# Shaping a minibinder against a cyclic nucleotide-binding domain

The target is a cyclic nucleotide-binding domain-containing protein from Verrucomicrobiae, and the sequence used here may be just one domain of it. The site is mostly helical, taking in the target's residues from Q81 to T91 and from H111 to the end of the chain.

Target sequence: MNEAALIEVLRASSDFSSVSERSLGELVRSGTVREPAVGTEIVSQGEPSQQLWILLSGGLDILIGGEPINQVSRPGEVVGQISAVSMTPATATVRIASASTCLCIPHRALHQLFGAYPDLAEALLRSMAKYLGKR

The binder is a 71-residue miniprotein with three helices.

Starting binder: MSIEEEILEAALGQDDEGLEAIIRMAEYLLEIMKRHFGNGGDSSRRFIRMLERIIRILKKERDERRKKRRR

Backbone model:
Amino acid sequence: MNEAALIEVLRASSDFSSVSERSLGELVRSGTVREPAVGTEIVSQGEPSQQLWILLSGGLDILIGGEPINQVSRPGEVVGQISAVSMTPATATVRIASASTCLCIPHRALHQLFGAYPDLAEALLRSMAKYLGKR
Amino acid sequence: MSIEEEILEAALGQDDEGLEAIIRMAEYLLEIMKRHFGNGGDSSRRFIRMLERIIRILKKERDERRKKRRR
């Protein structure tokens, strides 16, 4: 998937709809596209996440204490942002529920991005509010 | 409902651990924004002020919860 296609997926999400194309380009270039196997726990409850994940296609399960509490399937949805940004233990597990493609942004890249692109910081805060409201 | 109101509603609805995590994330973002955009444009200053308001409100709630636990 090329940069333009990745930007279009993110721009379609309400979380990123107000983020400039320049800022989205920098976000995409800072990350790696991955296709983890179904059943993979890309974020583990109780462990600091070293990266945040943005769903590009497919579906994710959200679990607390081993119990599924929610699902994430809309392209552009962000998971693991609280832990990846603040390096605190993750509050939930995120597991690949179906064949999925994700954009992974490491913590170090997030720090640099927020220092240069404040609209990205606002977008992640908006995404966090939406994510927590679902729990 | 504004984004600020949405963030506050979601955060105030969390247990103590969740509230603390949101405060720490907001403080982290505020520190970065002030360091890099303290003299920036209007949108950056508005975002900084929003973070300051959110943190102030959430810390007040955290302190109230801590007082109730100590009784």
């Amino acid at each position: 998937m090329n940069e333009a296609a990745l930007i279009e997926v993110l721009r379609a999400s309400s979380d990123f709809s107000s983020v400039s194309e320049r800022s989205l380009g920098e976000l995409v270039r800072s990350g790696t596209v991955r296709e983890p196997a179904v059943g993979t726990e890309i974020v583990s409850q109780g462990e600091p996440s070293q990266q945040l994940w943005i769903l590009l296609s497919g579906g994710l399960d959200i679990l607390i204490g081993g119990e599924p509490i929610n699902q994430v399937s809309r392209p552009g949805e962000v998971v693991g942002q609280i832990s990846a940004v603040s390096m605190t233990p993750a509050t939930a597990t995120v597991r690949i529920a179906s064949a999925s493609t994700c954009l992974c942004i490491p913590h170090r890249a997030l720090h640099q991005l927020f220092g240069a692109y404040p609209d990205l910081a606002e977008a992640l805060l908006r995404s966090m509010a939406k994510y927590l409201g679902k729990r | 409902m504004s984004i600020e109101e949405e963030i506050l509603e979601a955060a105030l609805g969390q247990d103590d651990e969740g509230l603390e995590a949101i405060i720490r994330m907001a403080e982290y973002l505020l520190e970065i924004m002030k360091r890099h955009f303290g003299n920036g444009g209007d949108s950056s200053r508005r975002f900084i002020r929003m973070l300051e308001r959110i943190i102030r409100i959430l810390k007040k709630e955290r302190d109230e919860r801590r007082k109730k636990r100590r009784r």

Nothing here was measured: all structures and outcomes are computed. Each design is built from and compared with the best so far, called the working design. Swaps are always in the binder.

1. The binder's loop residue F37 rests against the target's G115, A116 and P118. Is the target predicted to be bound less tightly after F37Y? No, about equally tightly. Tyrosine keeps those contacts and adds hydrogen bonding to the backbone of G115 and A116. Exposed backbone can already bond to water, which may explain the lack of gain. F37 stays.

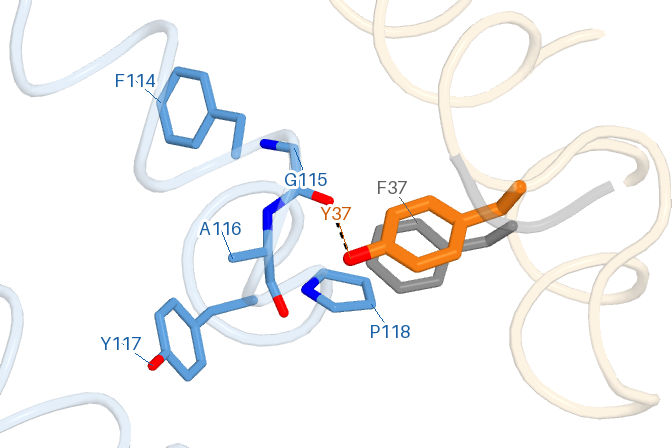
F37Y near the target's G115, A116 and P118, with the old side chain gray, the new one orange and target residues blue. Only one of the repeated predictions is pictured each time, with dashes for its possible hydrogen bonds; the discussion ignores those that don't recur across predictions.

2. The binder's R24 has no steady partner, Y28 touches the target's V85 and H107 and hydrogen-bonds to H111, and F47 lies against A121, E122 and L125. Is R24K+Y28V+F47L good or bad for predicted binding? Very good. K24 reaches the target's T88, V28 sits against V85 and S86, and L47 only grazes its patch. Smaller side chains in place of the rings may let the helices settle better, though no single swap can be credited. This becomes the working design.

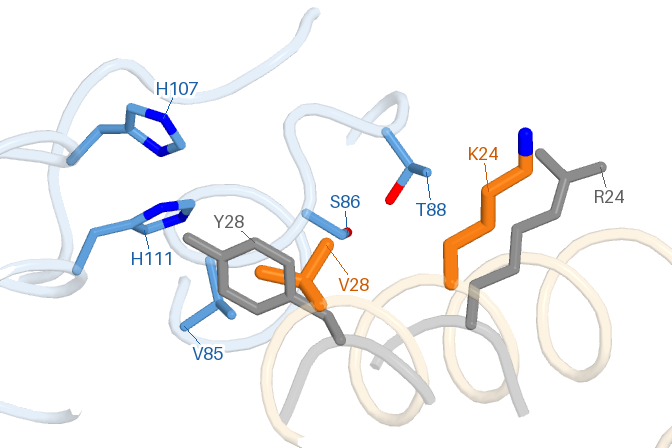
Y28V and R24K with the target's V85, S86, T88, H107 and H111.

3. H36, in the binder's second helix, touches the target's G115. In what direction, if any, would H36T move predicted binding? It stays about where it was. Threonine makes the same contact, so the ring seems unnecessary against a glycine, which offers only backbone. H36 is kept.

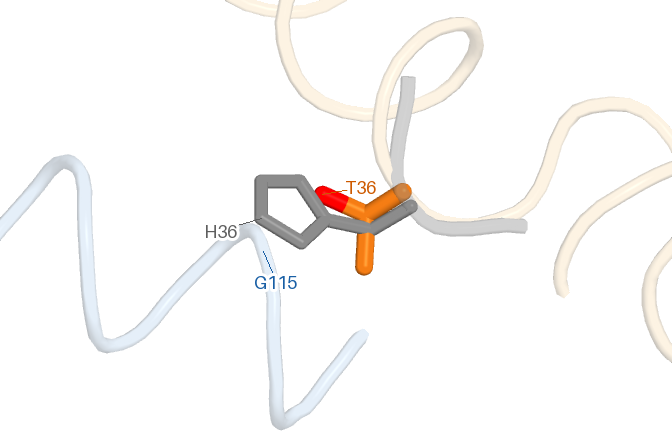
H36T beside the target's G115.

4. The binder's I22 nestles against the target's M128 and L132, while H36 meets G115. Does I22E+H36S leave predicted binding increased, decreased or unchanged? Sharply decreased, and the binder can no longer be placed with confidence. A charged glutamate against greasy side chains is the likelier culprit, since position 36 has tolerated a small polar residue, but the swaps were not separated. Both are dropped.

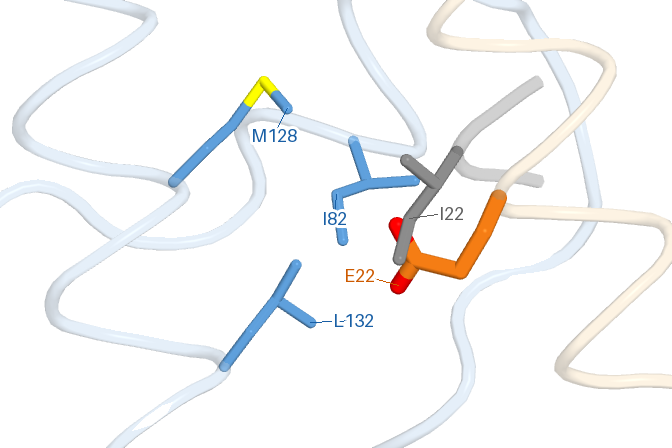
I22E with the target's I82, M128 and L132.

5. The binder's A21 brushes the target's I82, S86 and T88, and F37 has no steady contact in the current working design. Does predicted binding rise after A21N+F37Y? No, it stays roughly flat. N21 leans on the target's T88, while Y37 finds no lasting partner. These look like forgiving positions at the rim of the site, and neither swap is kept.

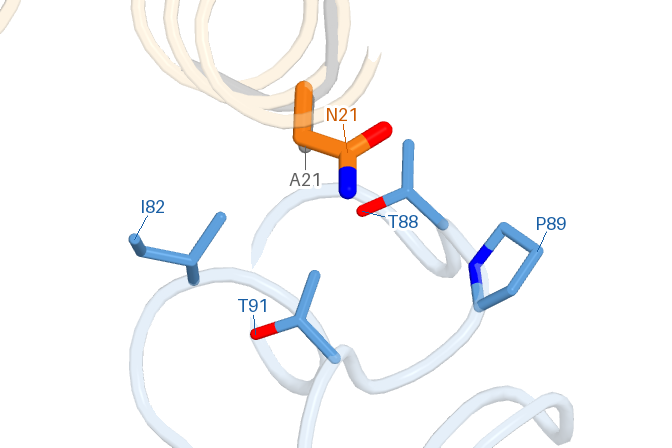
A21N near the target's I82, T88, P89 and T91.

6. G18, in the binder's second helix, makes only glancing contact with the target's T91. Should we expect the target to be bound less tightly after G18V? No, the prediction is tighter binding. Valine sits firmly against T91. It probably fills space that glycine left empty, and replacing a flexible glycine may also steady the helix. V18 joins the working design.

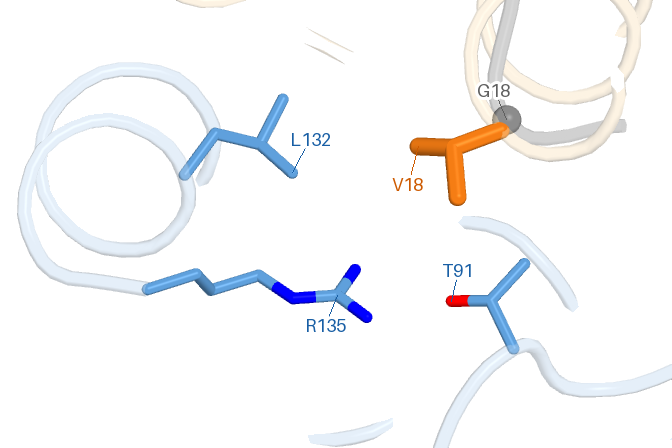
G18V with the target's T91, L132 and R135.

7. The binder's I7 lies against the target's L125 and A129, and L47 skims P118, A121, E122 and L125. Is I7W+L47Y good or bad for modelled binding? Very bad, with no reliable placement of the binder. Both swaps bring large rings to the same target helix, so crowding is a plausible cause, though either could be responsible. The working design stands.

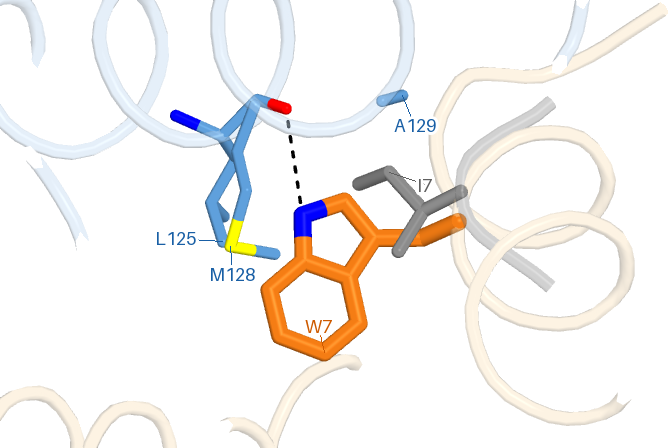
I7W with the target's L125, M128 and A129.

8. The binder's Q14 touches the target's L132 and hydrogen-bonds to its backbone, K24 meets T88, and V28 meets V85 and S86. Which way, if any, would Q14M+K24L+V28E move predicted binding? Far downward. M14 still touches L132 but without the hydrogen bond, L24 stays on T88, and E28 lies against V85 and H111. The binder's A10 and M33 lose contacts, while I3 and L51 pick up the target's L125. The missing bond and a charge beside V85 are both suspects. All three swaps are discarded.

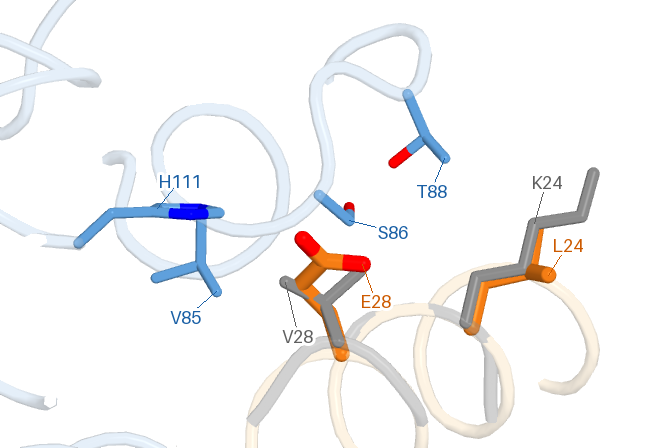
V28E and K24L with the target's V85, S86, T88 and H111.

9. L51, in the binder's third helix, only just reaches the target's L125. Is predicted binding increased, decreased or unchanged by L51K? Greatly decreased, and the model loses confidence in where the binder sits. So light a contact hardly explains this. Leucine may help hold the binder's own core together, or lysine's charge may be unwelcome near L125. L51 stays.

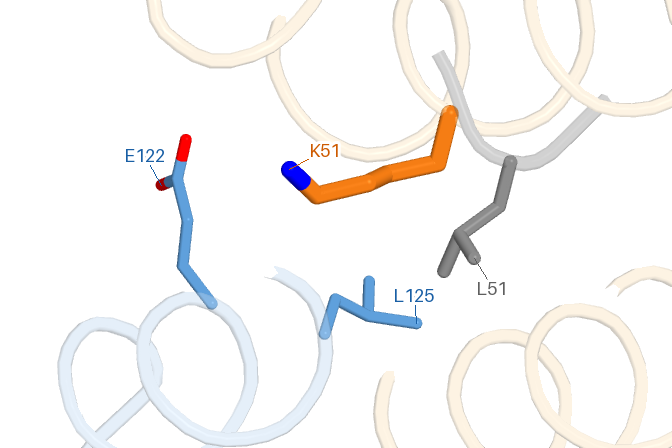
L51K near the target's E122 and L125.

10. The binder's M25 reaches the target's I82, V85, L124 and M128, while A21 grazes the area around T88 and L47 the area around E122. Does computed binding rise after A21V+M25A+L47V? No, it falls. V21 gains a hold on the target's T91 and V47 on E122, but A25 scarcely reaches the hydrophobic patch. Among other shifts, the binder's I22 loses M128 and L29 loses V85. Removing methionine's long side chain is the likeliest cause, though it was not tested alone. The design is set aside.

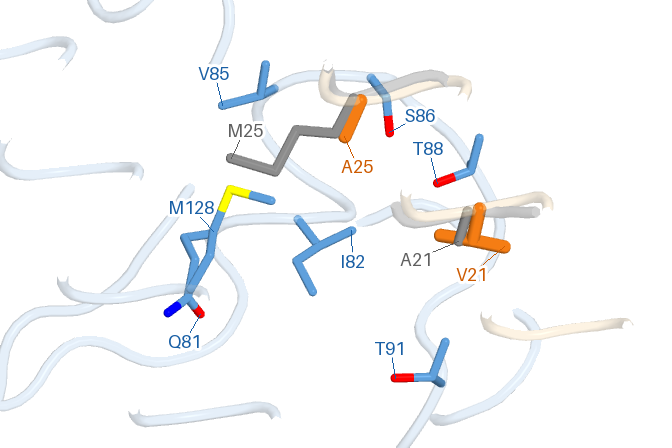
M25A and A21V with the target's I82, V85, T88, T91 and M128.

11. The binder's loop residue Q14 both touches the target's L132 and bonds to its backbone. Will modelled binding be less tight after Q14V? Yes, less tight. Valine keeps the touch but its side chain cannot hydrogen-bond. The binder's A10 also slips off A129, although I7 gains M128. Together with the design containing Q14M, this suggests that glutamine's amide anchors this end of the interface. Q14 remains.

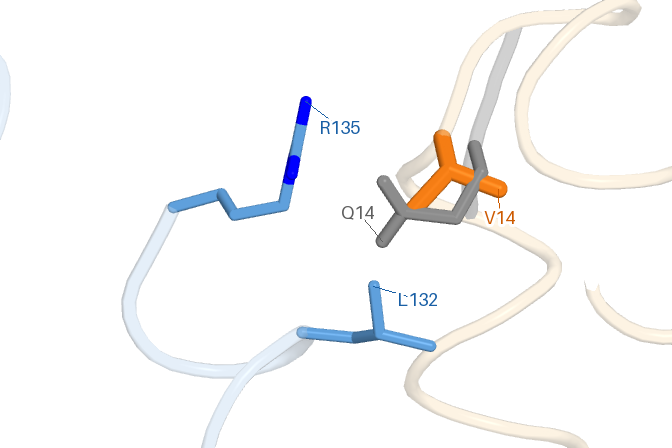
Q14V with the target's L132 and R135.

12. The binder's M33 rests against the target's F114, and S43 has no steady partner. Is M33Q+S43L good or bad for predicted binding? Good. Q33 hydrogen-bonds to the backbone of F114, and L43 covers P118 and D119. The binder's S44 also reaches P118, while F37, which had regained its contacts with G115, A116 and P118, lets them go. The new bond, the nonpolar cover for the proline, or both may account for the gain. Both swaps enter the working design.

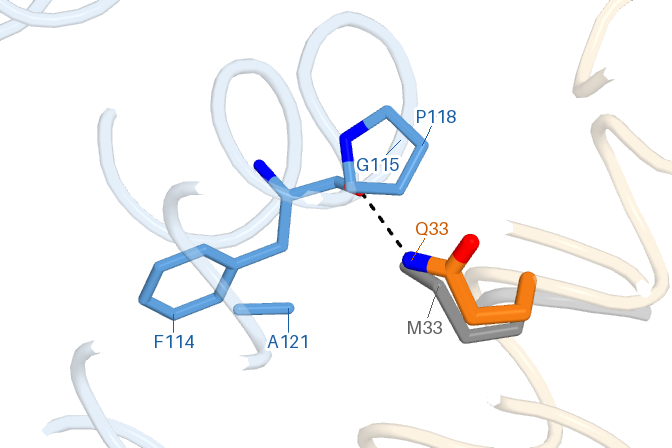
M33Q with the target's F114, G115, P118 and A121.

13. The binder's A21, L47 and L51 all make light contact, around the target's T88, E122 and L125 respectively. In what direction, if any, is A21S+L47M+L51Y expected to move binding? Downward. S21 hydrogen-bonds to T88, M47 presses against A121 and E122, and Y51 against L125. But the binder's I22 loses M128 and L132, and M25 loses L124. Extra bulk on the third helix may lever the second away, costing more than the new contacts return. None of the swaps is kept.

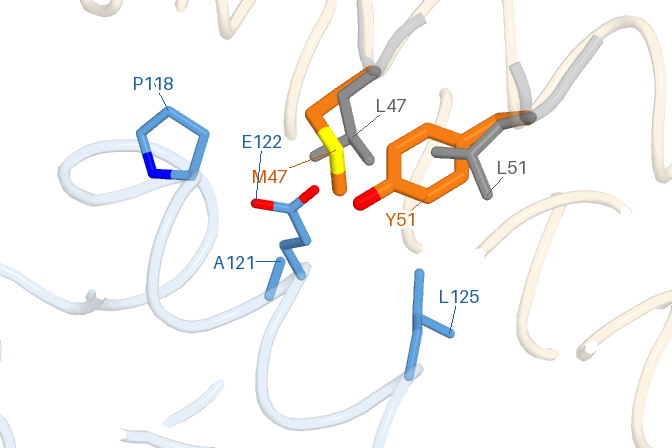
L47M and L51Y with the target's P118, A121, E122 and L125.

14. I7, in the binder's first helix, now leans on the target's L125. Does I7V increase predicted binding, decrease it or leave it unchanged? It is essentially unchanged. Valine touches both L125 and M128, so a slightly shorter branched side chain seems to serve equally well. I7 is retained.

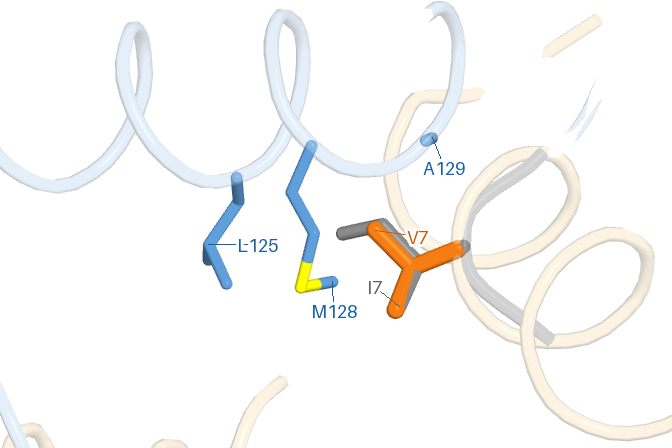
I7V with the target's L125, M128 and A129.

15. The binder's I3 touches the target's R126. Is binding predicted to rise after I3L? Yes, it rises. Leucine keeps R126 and adds L125, and the binder's I7 now reaches M128. Leucine branches farther from the backbone than isoleucine and suits helices better, which may help seat the first helix. L3 is carried forward.

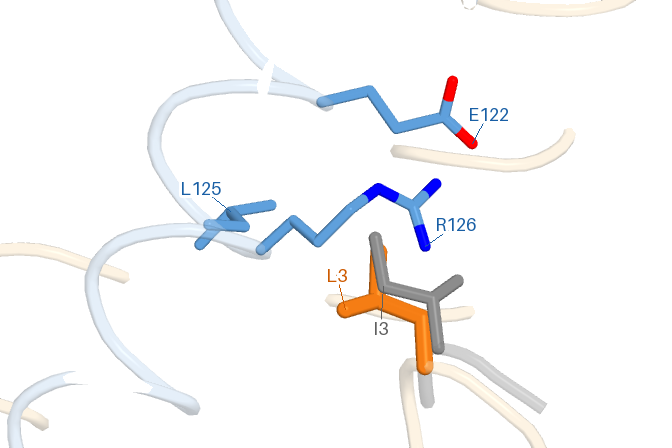
I3L with the target's E122, L125 and R126.

16. The binder's A21 lightly brushes the target's I82, S86, T88 and T91. Is the target expected to be bound less tightly after A21N alone? No, about as tightly. N21 meets T88 and hydrogen-bonds to the backbone of P89, and the binder's E17 reaches T91. However, I22 loses M128 and L51 loses L125, so gains at the rim may be offset nearer the center. A21 stays.

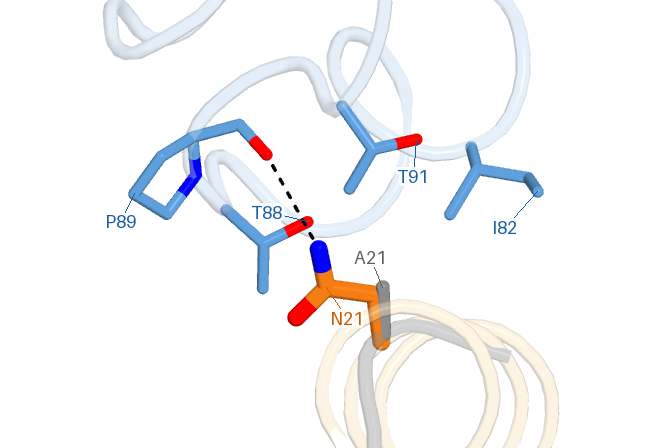
A21N with the target's I82, T88, P89 and T91.

The best design overall is the one from design 15, carrying I3L+G18V+R24K+Y28V+M33Q+S43L+F47L. It is predicted to bind far better than the start, with a confidently modelled interface.

Final binder: MSLEEEILEAALGQDDEVLEAIIKMAEVLLEIQKRHFGNGGDLSRRLIRMLERIIRILKKERDERRKKRRR

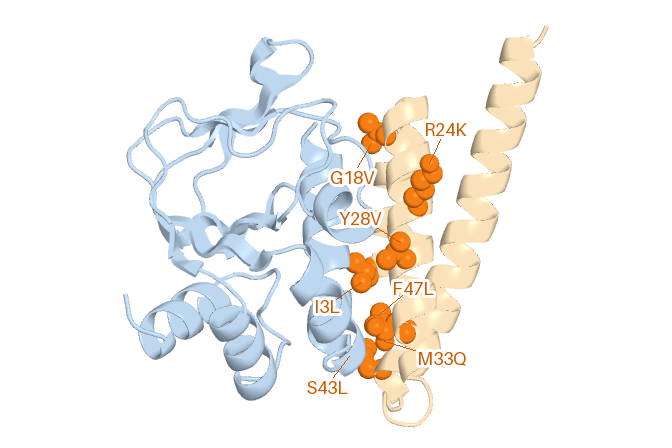
The final complex, with the target pale blue, the binder pale orange and side chains that differ from the start as orange spheres.

For this target, the predictions favor a hydrophobic center. The binder's I22, M25 and L29 cover the target's I82, V85, F114, L124, L125, M128 and L132, with I32 alongside at H111 and F114. Around them, the favored side chains are aliphatic and moderate in size: leucine at binder positions 3 and 51, isoleucine or valine at 7, and valine at 18. V28, L43 and L47 fit this pattern, though each arrived with other swaps.

At the ends of the site, the predictions favor glutamine bonded to target backbone, with Q14 at L132 and, less certainly, Q33 at F114. Binder positions 21, 36 and 37 tolerated the polar swaps tested there alone, but added hydrogen bonds at 21 and 37 brought no predicted gain.

The clearest things to avoid are lysine at binder position 51 and losing the amide at 14. Combined swaps also argue against glutamate at 22 or 28, alanine at 25, and large rings at 7, 47 or 51.